The target was a single domain-containing protein from Eubrachyura, possibly shown here as just one of its domains.

Target sequence: MKSIVLACVVLAVGVAAQQDRTNVVHEAKLVTRTLVADVLRDAPGLCYGSTTRLYYEEGMTWDLEVFCGKSTCMKNATGFFEIVNDCAAPKPNEKCQPIIPQPGSVFPECCPQFECMPGATLEYPTEAEIKAEIKKAEEAQKAEQLKFAALQKEAAATAAPEA

Starting minibinder sequence: SEYEEYAYYYFILLPLYYYYGRFYPEFREAAKRLKERVEAGELTLEELKRLLEEALEWRRYRRFRQ

Folding the sequences together gives this model.
């Protein structure tokens, strides 16, 4: 009786291994970052939420609206900090595709899950890689602003002055 | 000025496309095309504003994707 059950289990495992051809859905990974808070001169006791353009007291939490995330205003002995919670972005993988979250969802439900082919590895950048990517993105943004300003100058120099 | 208004919208839209592109590959390609069209002078201010509205609403509604 146990030998017959064991043989059935072995065959079922073999069939289940073939059924592993179904894609695997990975849960969204969340990330927490601590940033020095924006504190404007005209509101020195409050955090300024740049995405909402509102002021927040210590302990208040707000949705980042455009971005899938939320922030909390915090204070310690050295000053105000913003605790940002948002979605971790995995490294690009051709064998994985994002699942678009439901419309109108809020953090964390607005973070995409990823559906990967069997055997695919979904990898996330290290903290050092994220910091480097942020620095590179900031530099690229500044470079783009300079390039755009130069194009504007060229357009103005070749156009007749407007009355 | 119109150039200042154009720059305002462009430098909101481009980072937003890069943000979505971290998760959705089609936005990485969309960001490249956006840069090319702006550099070529192919986008009007009104088109730029429309693209921004669509991107801001993309997360909430997705009704405006074609």
């Amino acid at each position: 009786m146990k030998s017959i059950v064991l043989a059935c289990v072995v065959l079922a495992v073999g069939v289940a291994a073939q059924q592993d051809r179904t894609n695997v859905v990975h849960e969204a990974k969340l990330v927490t970052r601590t940033l020095v808070a924006d504190v404007l001169r005209d509101a020195p006791g409050l955090c300024y939420g740049s995405t909402t353009r509102l002021y927040y007291e210590e302990g208040m939490t707000w949705d980042l609206e455009v971005f899938c995330g939320k922030s909390t205003c915090m204070k310690n002995a050295t000053g105000f900090f913003e605790i940002v919670n948002d979605c971790a972005a995995p490294k690009p993988n051709e064998k994985c595709q994002p699942i678009i979250p439901q419309p109108g969802s809020v953090f964390p439900e607005c973070c995409p899950q990823f559906e990967c082919m069997p055997g695919a590895t979904l990898e996330y950048p290290t903290e050092a890689e994220i910091k480097a990517e942020i620095k590179k993105a900031e530099e690229a943004q500044k470079a783009e602003q300079l390039k755009f300003a130069a194009l504007q100058k060229e357009a103005a120099a070749t156009a007749a002055p407007e009355a | 000025s119109e150039y200042e208004e154009y720059a305002y919208y462009y430098f909101i839209l481009l980072p937003l496309y890069y943000y979505y592109g971290r998760f959705y590959p089609e936005f990485r390609e969309a960001a490249k095309r956006l840069k090319e069209r702006v550099e070529a002078g192919e986008l009007t201010l009104e088109e730029l504003k429309r693209l921004l509205e669509e991107a801001l609403e993309w997360r909430r509604y997705r009704r405006f994707r074609q």

All structures and binding effects described here were computed estimates, and it would take experiments to confirm them.

Y24→Q + R60→M in the binder, compared with the starting design as reference, produced far looser predicted binding. In the reference, the ring of Y24, on the loop after helix 1, lay against target P98 and P112, while R60 in helix 3 made a backbone-to-backbone hydrogen bond with target G104. The mutant could not be placed reliably on the target. Glutamine offers prolines no aromatic face to stack on, but either mutation could have been responsible.

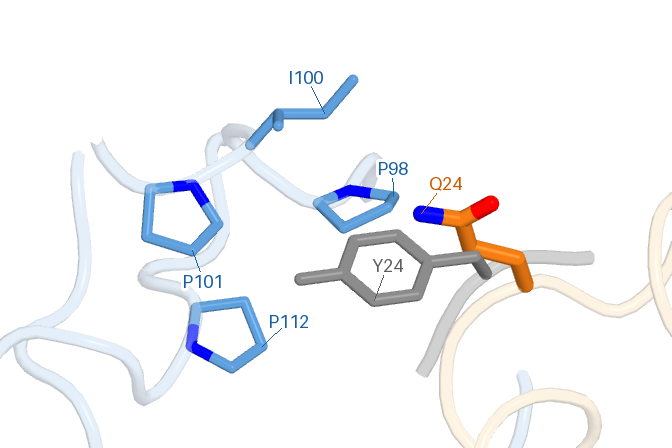
Y24→Q overlaid on the reference pose near target P98, I100, P101 and P112, with the old side chain gray, the new one orange and target residues blue. Here and below, any dashes link polar atoms that lie close in one sampled model; a bond that most other predictions lack is treated as absent in the text.

When K35→N was introduced, the modelled complex was much weaker. K35, in binder helix 2, had formed a salt bridge with target E144, and without it no dependable binding position emerged. Asparagine is short and neutral, so the likely cause was the loss of a positive charge that could reach the glutamate.

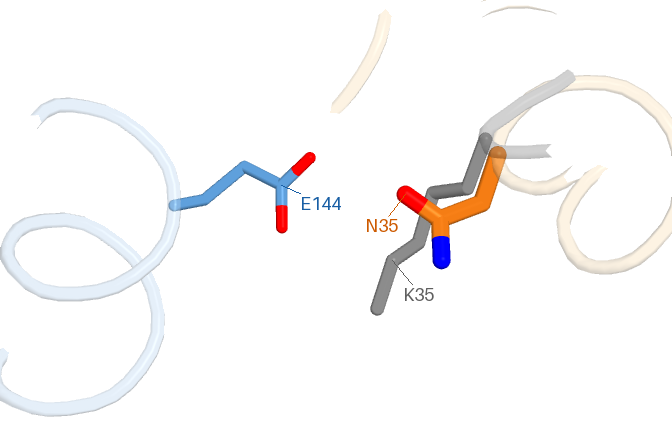
K35→N overlaid on the reference pose, with target E144.

Note: Y3→A + P15→M + Y19→Q + Y61→T was expected to weaken the complex greatly. In binder helix 1, Y3 had rested on target Q152, P15 had grazed Q141, and Y19 had leaned on F67 while hydrogen bonding to the backbone of C68. Y61 in helix 3 had only brushed target P103. The mutant's placement was uncertain. Y19 had the most to lose, though its role was not tested separately here.

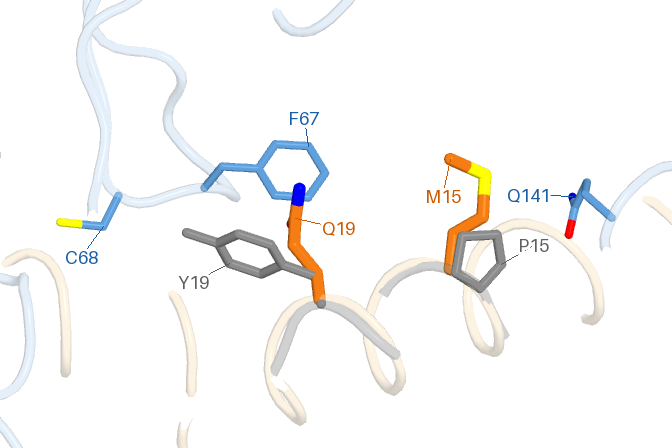
Y19→Q and P15→M overlaid on the reference pose, with target F67, C68 and Q141.

K35→M + R62→P, set against the reference, gave far looser predicted binding, with no trustworthy arrangement of the complex. Methionine has roughly lysine's length but cannot form a salt bridge with target E144. R62, in the binder's tail, had lain along target I100 and P103 and hydrogen bonded to the backbone of P101, and proline has neither its reach nor its donors. Both losses may have mattered.

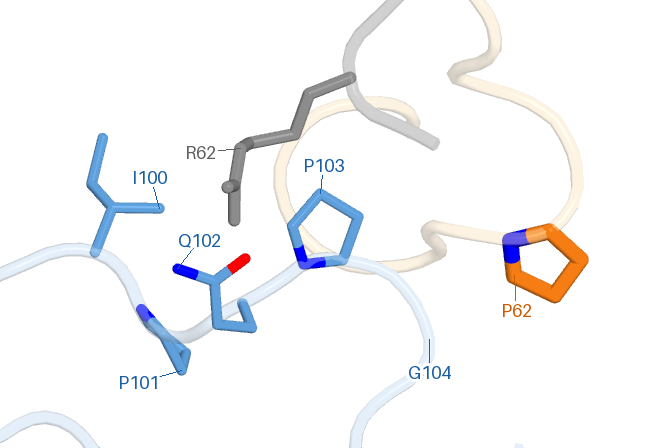
R62→P overlaid on the reference pose, with target residues I100 to G104.

When R60→M was introduced alone, the computed complex was much weaker and its geometry unresolved. The contacts did not explain this, since methionine could in principle make the same backbone bond to target G104. Perhaps the positive charge mattered. This mutation could thus account for the first mutant's result, leaving the effect of Y24→Q unknown.

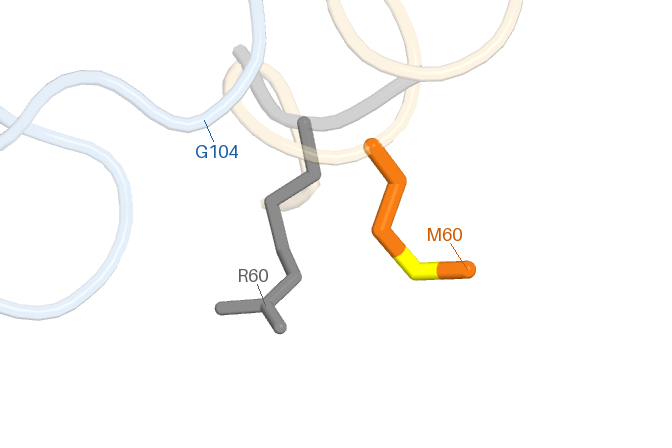
R60→M, with target G104.

Note: Y19→F was expected to weaken the complex. The new ring sat against target F67 and C68, but without a hydroxyl it could not hydrogen bond to the C68 backbone. Elsewhere, binder W58 gained contact with target I100, and R62 lost contact with P103. The result suggested that this target loop favored a polar tip as well as an aromatic ring.

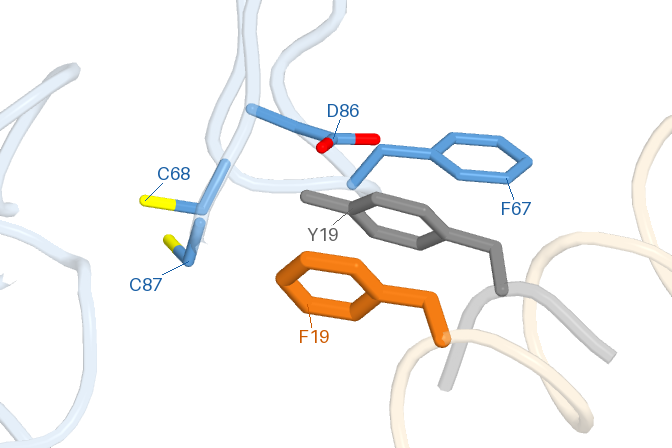
Y19→F, with target F67, C68, D86 and C87.

A7→Y + R22→Y + E39→R + R62→L produced far looser predicted binding than the reference. Binder A7 had fitted against target F148, R22 against A89, and E39 against K147 and L151, with a salt bridge to K147. The mutant found no convincing position. Tyrosine may have crowded F148, arginine may have repelled K147, and leucine could not repeat R62's hydrogen bond, but these effects could not be separated.

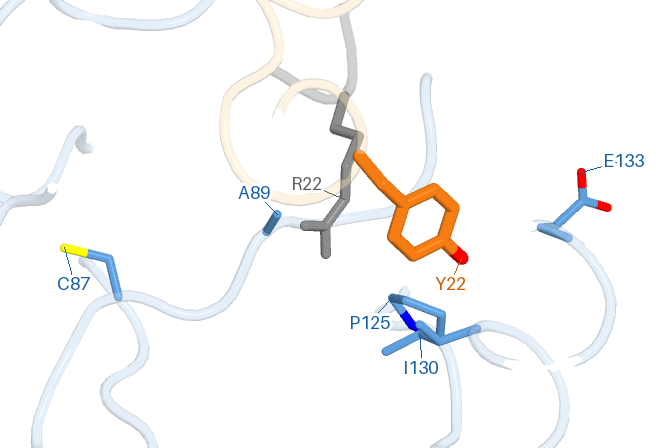
R22→Y, with target C87, A89, P125, I130 and E133.

When I12→E was introduced, the modelled complex was tighter. I12, in binder helix 1, had made no lasting contact with the target, whereas the glutamate formed a salt bridge with target R53. Meanwhile, binder Y19 moved its hydrogen bond from the backbone of C68 to that of F67, and L14 eased away from E144. Placing an acid near the arginine plausibly supplied the gain. This mutant became the reference.

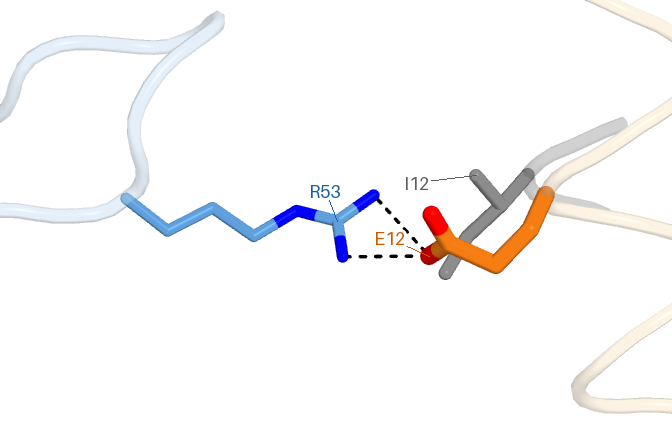
I12→E, with target R53.

Note: Y20→I + F23→W + R62→E + F64→P was expected to weaken the complex sharply. Binder F23, at the end of helix 1, had nestled among target C87, A88, A89 and P112, and R62 now had hydrogen bonds to the Q102 backbone and S105. Y20 had only skimmed target V66, and F64 had no stable partner. No reliable pose was found. Tryptophan may have been too bulky, or the charge reversal at 62 too disruptive.

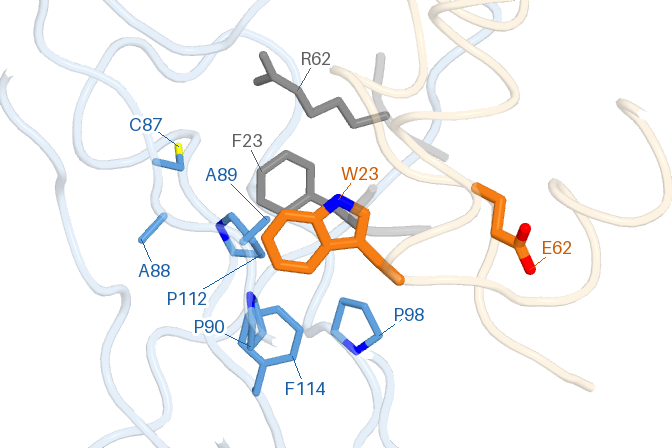
F23→W and R62→E, with target C87 to P90, P98, P112 and F114.

P25→A + L43→K, compared with the reference, gave much looser predicted binding and an ill-defined complex. P25, at the start of binder helix 2, had touched target P98, while L43 lay in a loop without lasting target contact. Losing the rigid proline may have loosened the turn carrying F23 and Y24, although L43→K could also have disturbed the binder's fold.

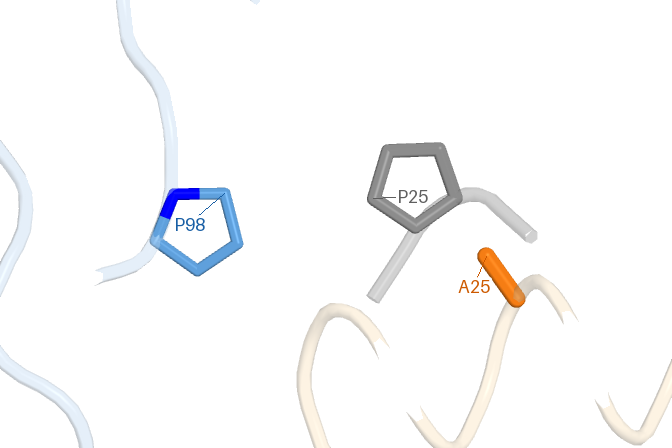
P25→A overlaid on the reference pose, with target P98.

When Y3→A + F11→M was introduced, the predicted binding was essentially no different. A3 gave up the tyrosine's side-chain contact with target Q152 but kept the backbone hydrogen bond. M11, in helix 1, still lay against target E144 and Q145 but missed F148, and Y19's hydrogen bond returned to C68. Neither ring seemed essential, but the reference was retained.

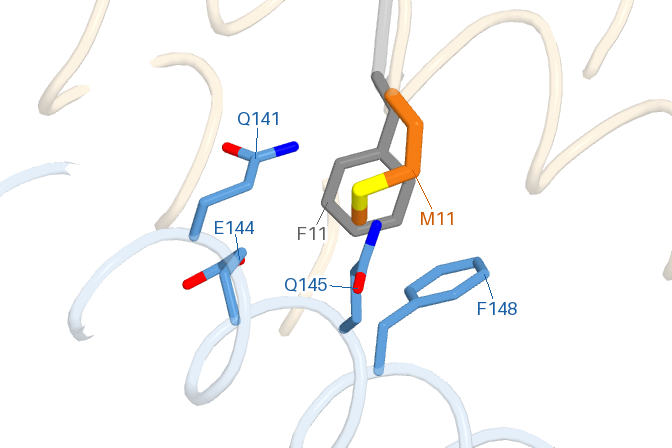
F11→M, with target Q141, E144, Q145 and F148.

Note: E12→D + L14→V + L16→V + R63→H was expected to weaken the complex considerably. D12 kept the salt bridge with target R53, and V16 still met V66 and F67. V14 lost leucine's faint touch on E144, and position 63 remained unengaged. However, the binder shifted. Despite new contacts with target R53, Q141 and V66, it lost the K35–E144 salt bridge, V38's contact with F148 and Y19's bond to F67. Shorter side chains with lower helix propensity may have reseated helix 1.

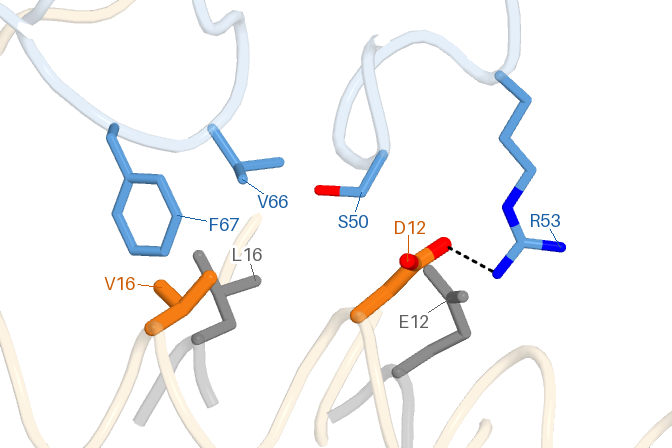
L16→V and E12→D, with target S50, R53, V66 and F67.

F11→M + Y61→T produced tighter predicted binding than the reference. M11 again contacted target E144 and Q145 without F148, and T61 lightly touched P103, where the tyrosine had made no stable contact. Binder R59 gained a hydrogen bond to the F67 backbone as Y19 switched to C68. Since F11→M had been neutral alongside Y3→A, the smaller residue at 61 may have helped helix 3 settle, though it was never tested alone. Both mutations were carried into the new reference.

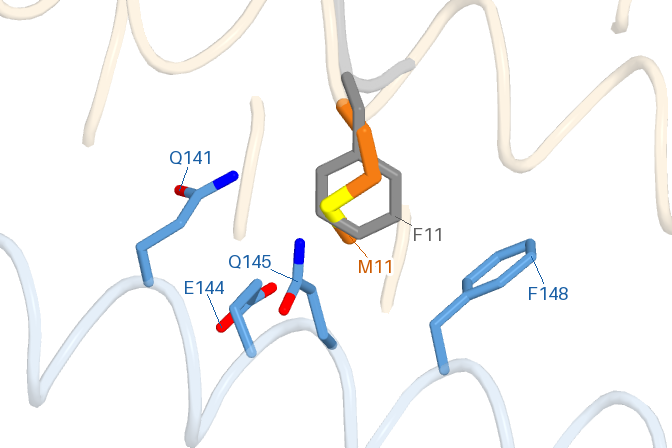
F11→M in the Y61→T mutant, with target Q141, E144, Q145 and F148.

When Y6→F + Y19→E + R22→E + R62→S was introduced, the computed complex was far weaker and could not be positioned with confidence. Binder Y6 had rested on target F148, Y19 on F67, R22 on A89, and R62 along I100, P101 and P103. Phenylalanine was a mild change, but the others removed a ring, reversed a charge and shortened a long hydrogen-bond donor. Any of these could have contributed.

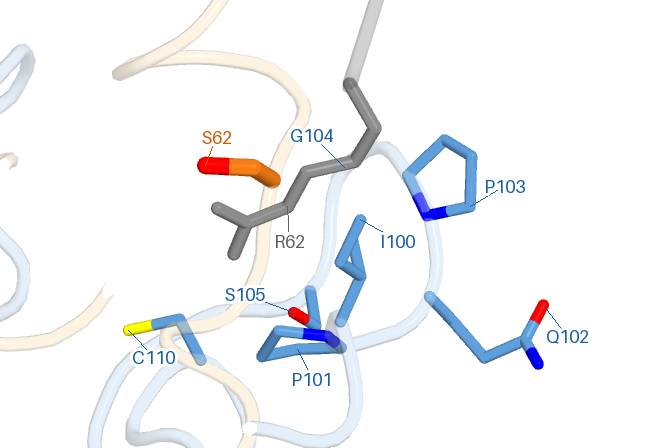
R62→S overlaid on the reference pose, with target I100 to S105 and C110.

Note: Y3→F + A55→E was expected to weaken the complex greatly. F3 stayed on target Q152 but lost A155, and E55, like the alanine before it, made no lasting target contact. Binder F23 gained contact with F114, but R59 lost its salt bridge with D63, its bond to the F67 backbone and its contact with C68. As position 3 had tolerated alanine, one possible explanation was that E55, a helical turn from R59, drew that arginine away from the target.

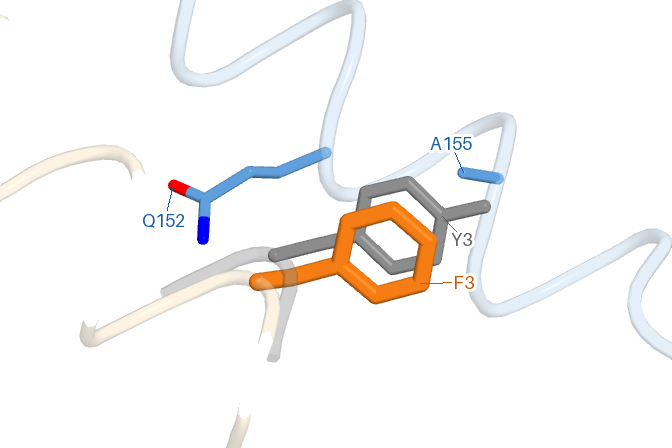
Y3→F, with target Q152 and A155.

Y3→A + T44→S + R60→K + R63→I, compared with the reference, produced tighter predicted binding. A3 exchanged side-chain contacts with target Q152 and A155 for a backbone hydrogen bond to Q152. K60 kept the backbone bond to G104 and, unlike methionine, the positive charge. Binder loop positions 44 and 63 had no stable target contact before or after. The E12–R53 salt bridge disappeared, so it was evidently dispensable here. The contacts did not explain the gain, and no single mutation could be credited. All were kept.

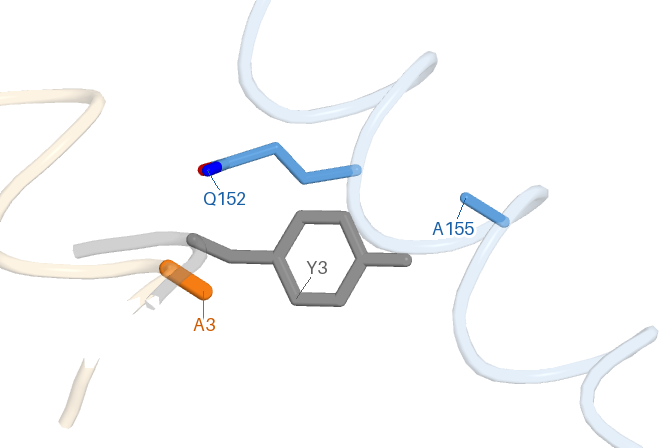
Y3→A, with target Q152 and A155.

This mutant was the best overall, with a confidently modelled interface and far better predicted binding than the starting design. It carried Y3→A + F11→M + I12→E + T44→S + R60→K + Y61→T + R63→I.

Final sequence: SEAEEYAYYYMELLPLYYYYGRFYPEFREAAKRLKERVEAGELSLEELKRLLEEALEWRKTRIFRQ

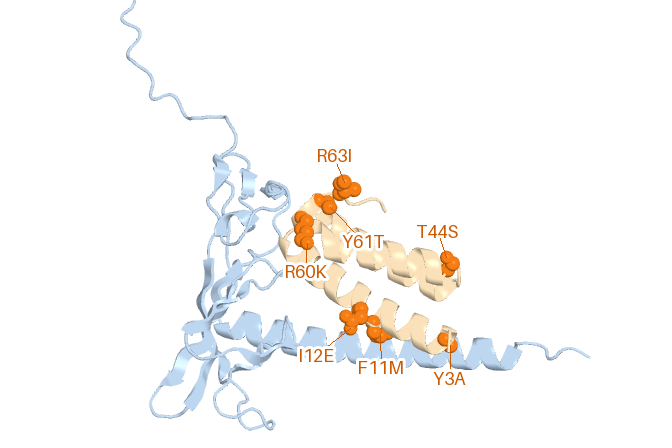
The final complex, with the target pale blue, the binder pale orange and side chains that differ from the start as orange spheres.

The predictions favored a binder that covered both the target's helix around F148 and its loops. On the helix, binder Y6, A7, Y10, M11 and V38 surrounded F148, while K35 and E39 paired with E144 and K147. On the loops, L16, Y19 and Y20 covered V66 and F67, and F23, Y24 and P25 laid rings against the surface formed by C87 to A89, P98 and P112. Long, basic R59 and R62 reached target D63 and the backbone of E65 and P101.

Single mutations gave the clearest support for lysine at binder position 35, tyrosine at 19 and an acid at 12, and position 60 appeared to prefer a basic residue. Small side chains were accommodated at 3 and 61. The predictions argued against removing the charge at 35 or 60, or the hydroxyl at 19. More tentatively, because these changes came only in combinations, they disfavored replacing R62, enlarging A7 or F23, shortening L14 and L16, and placing an acid at 55 near R59.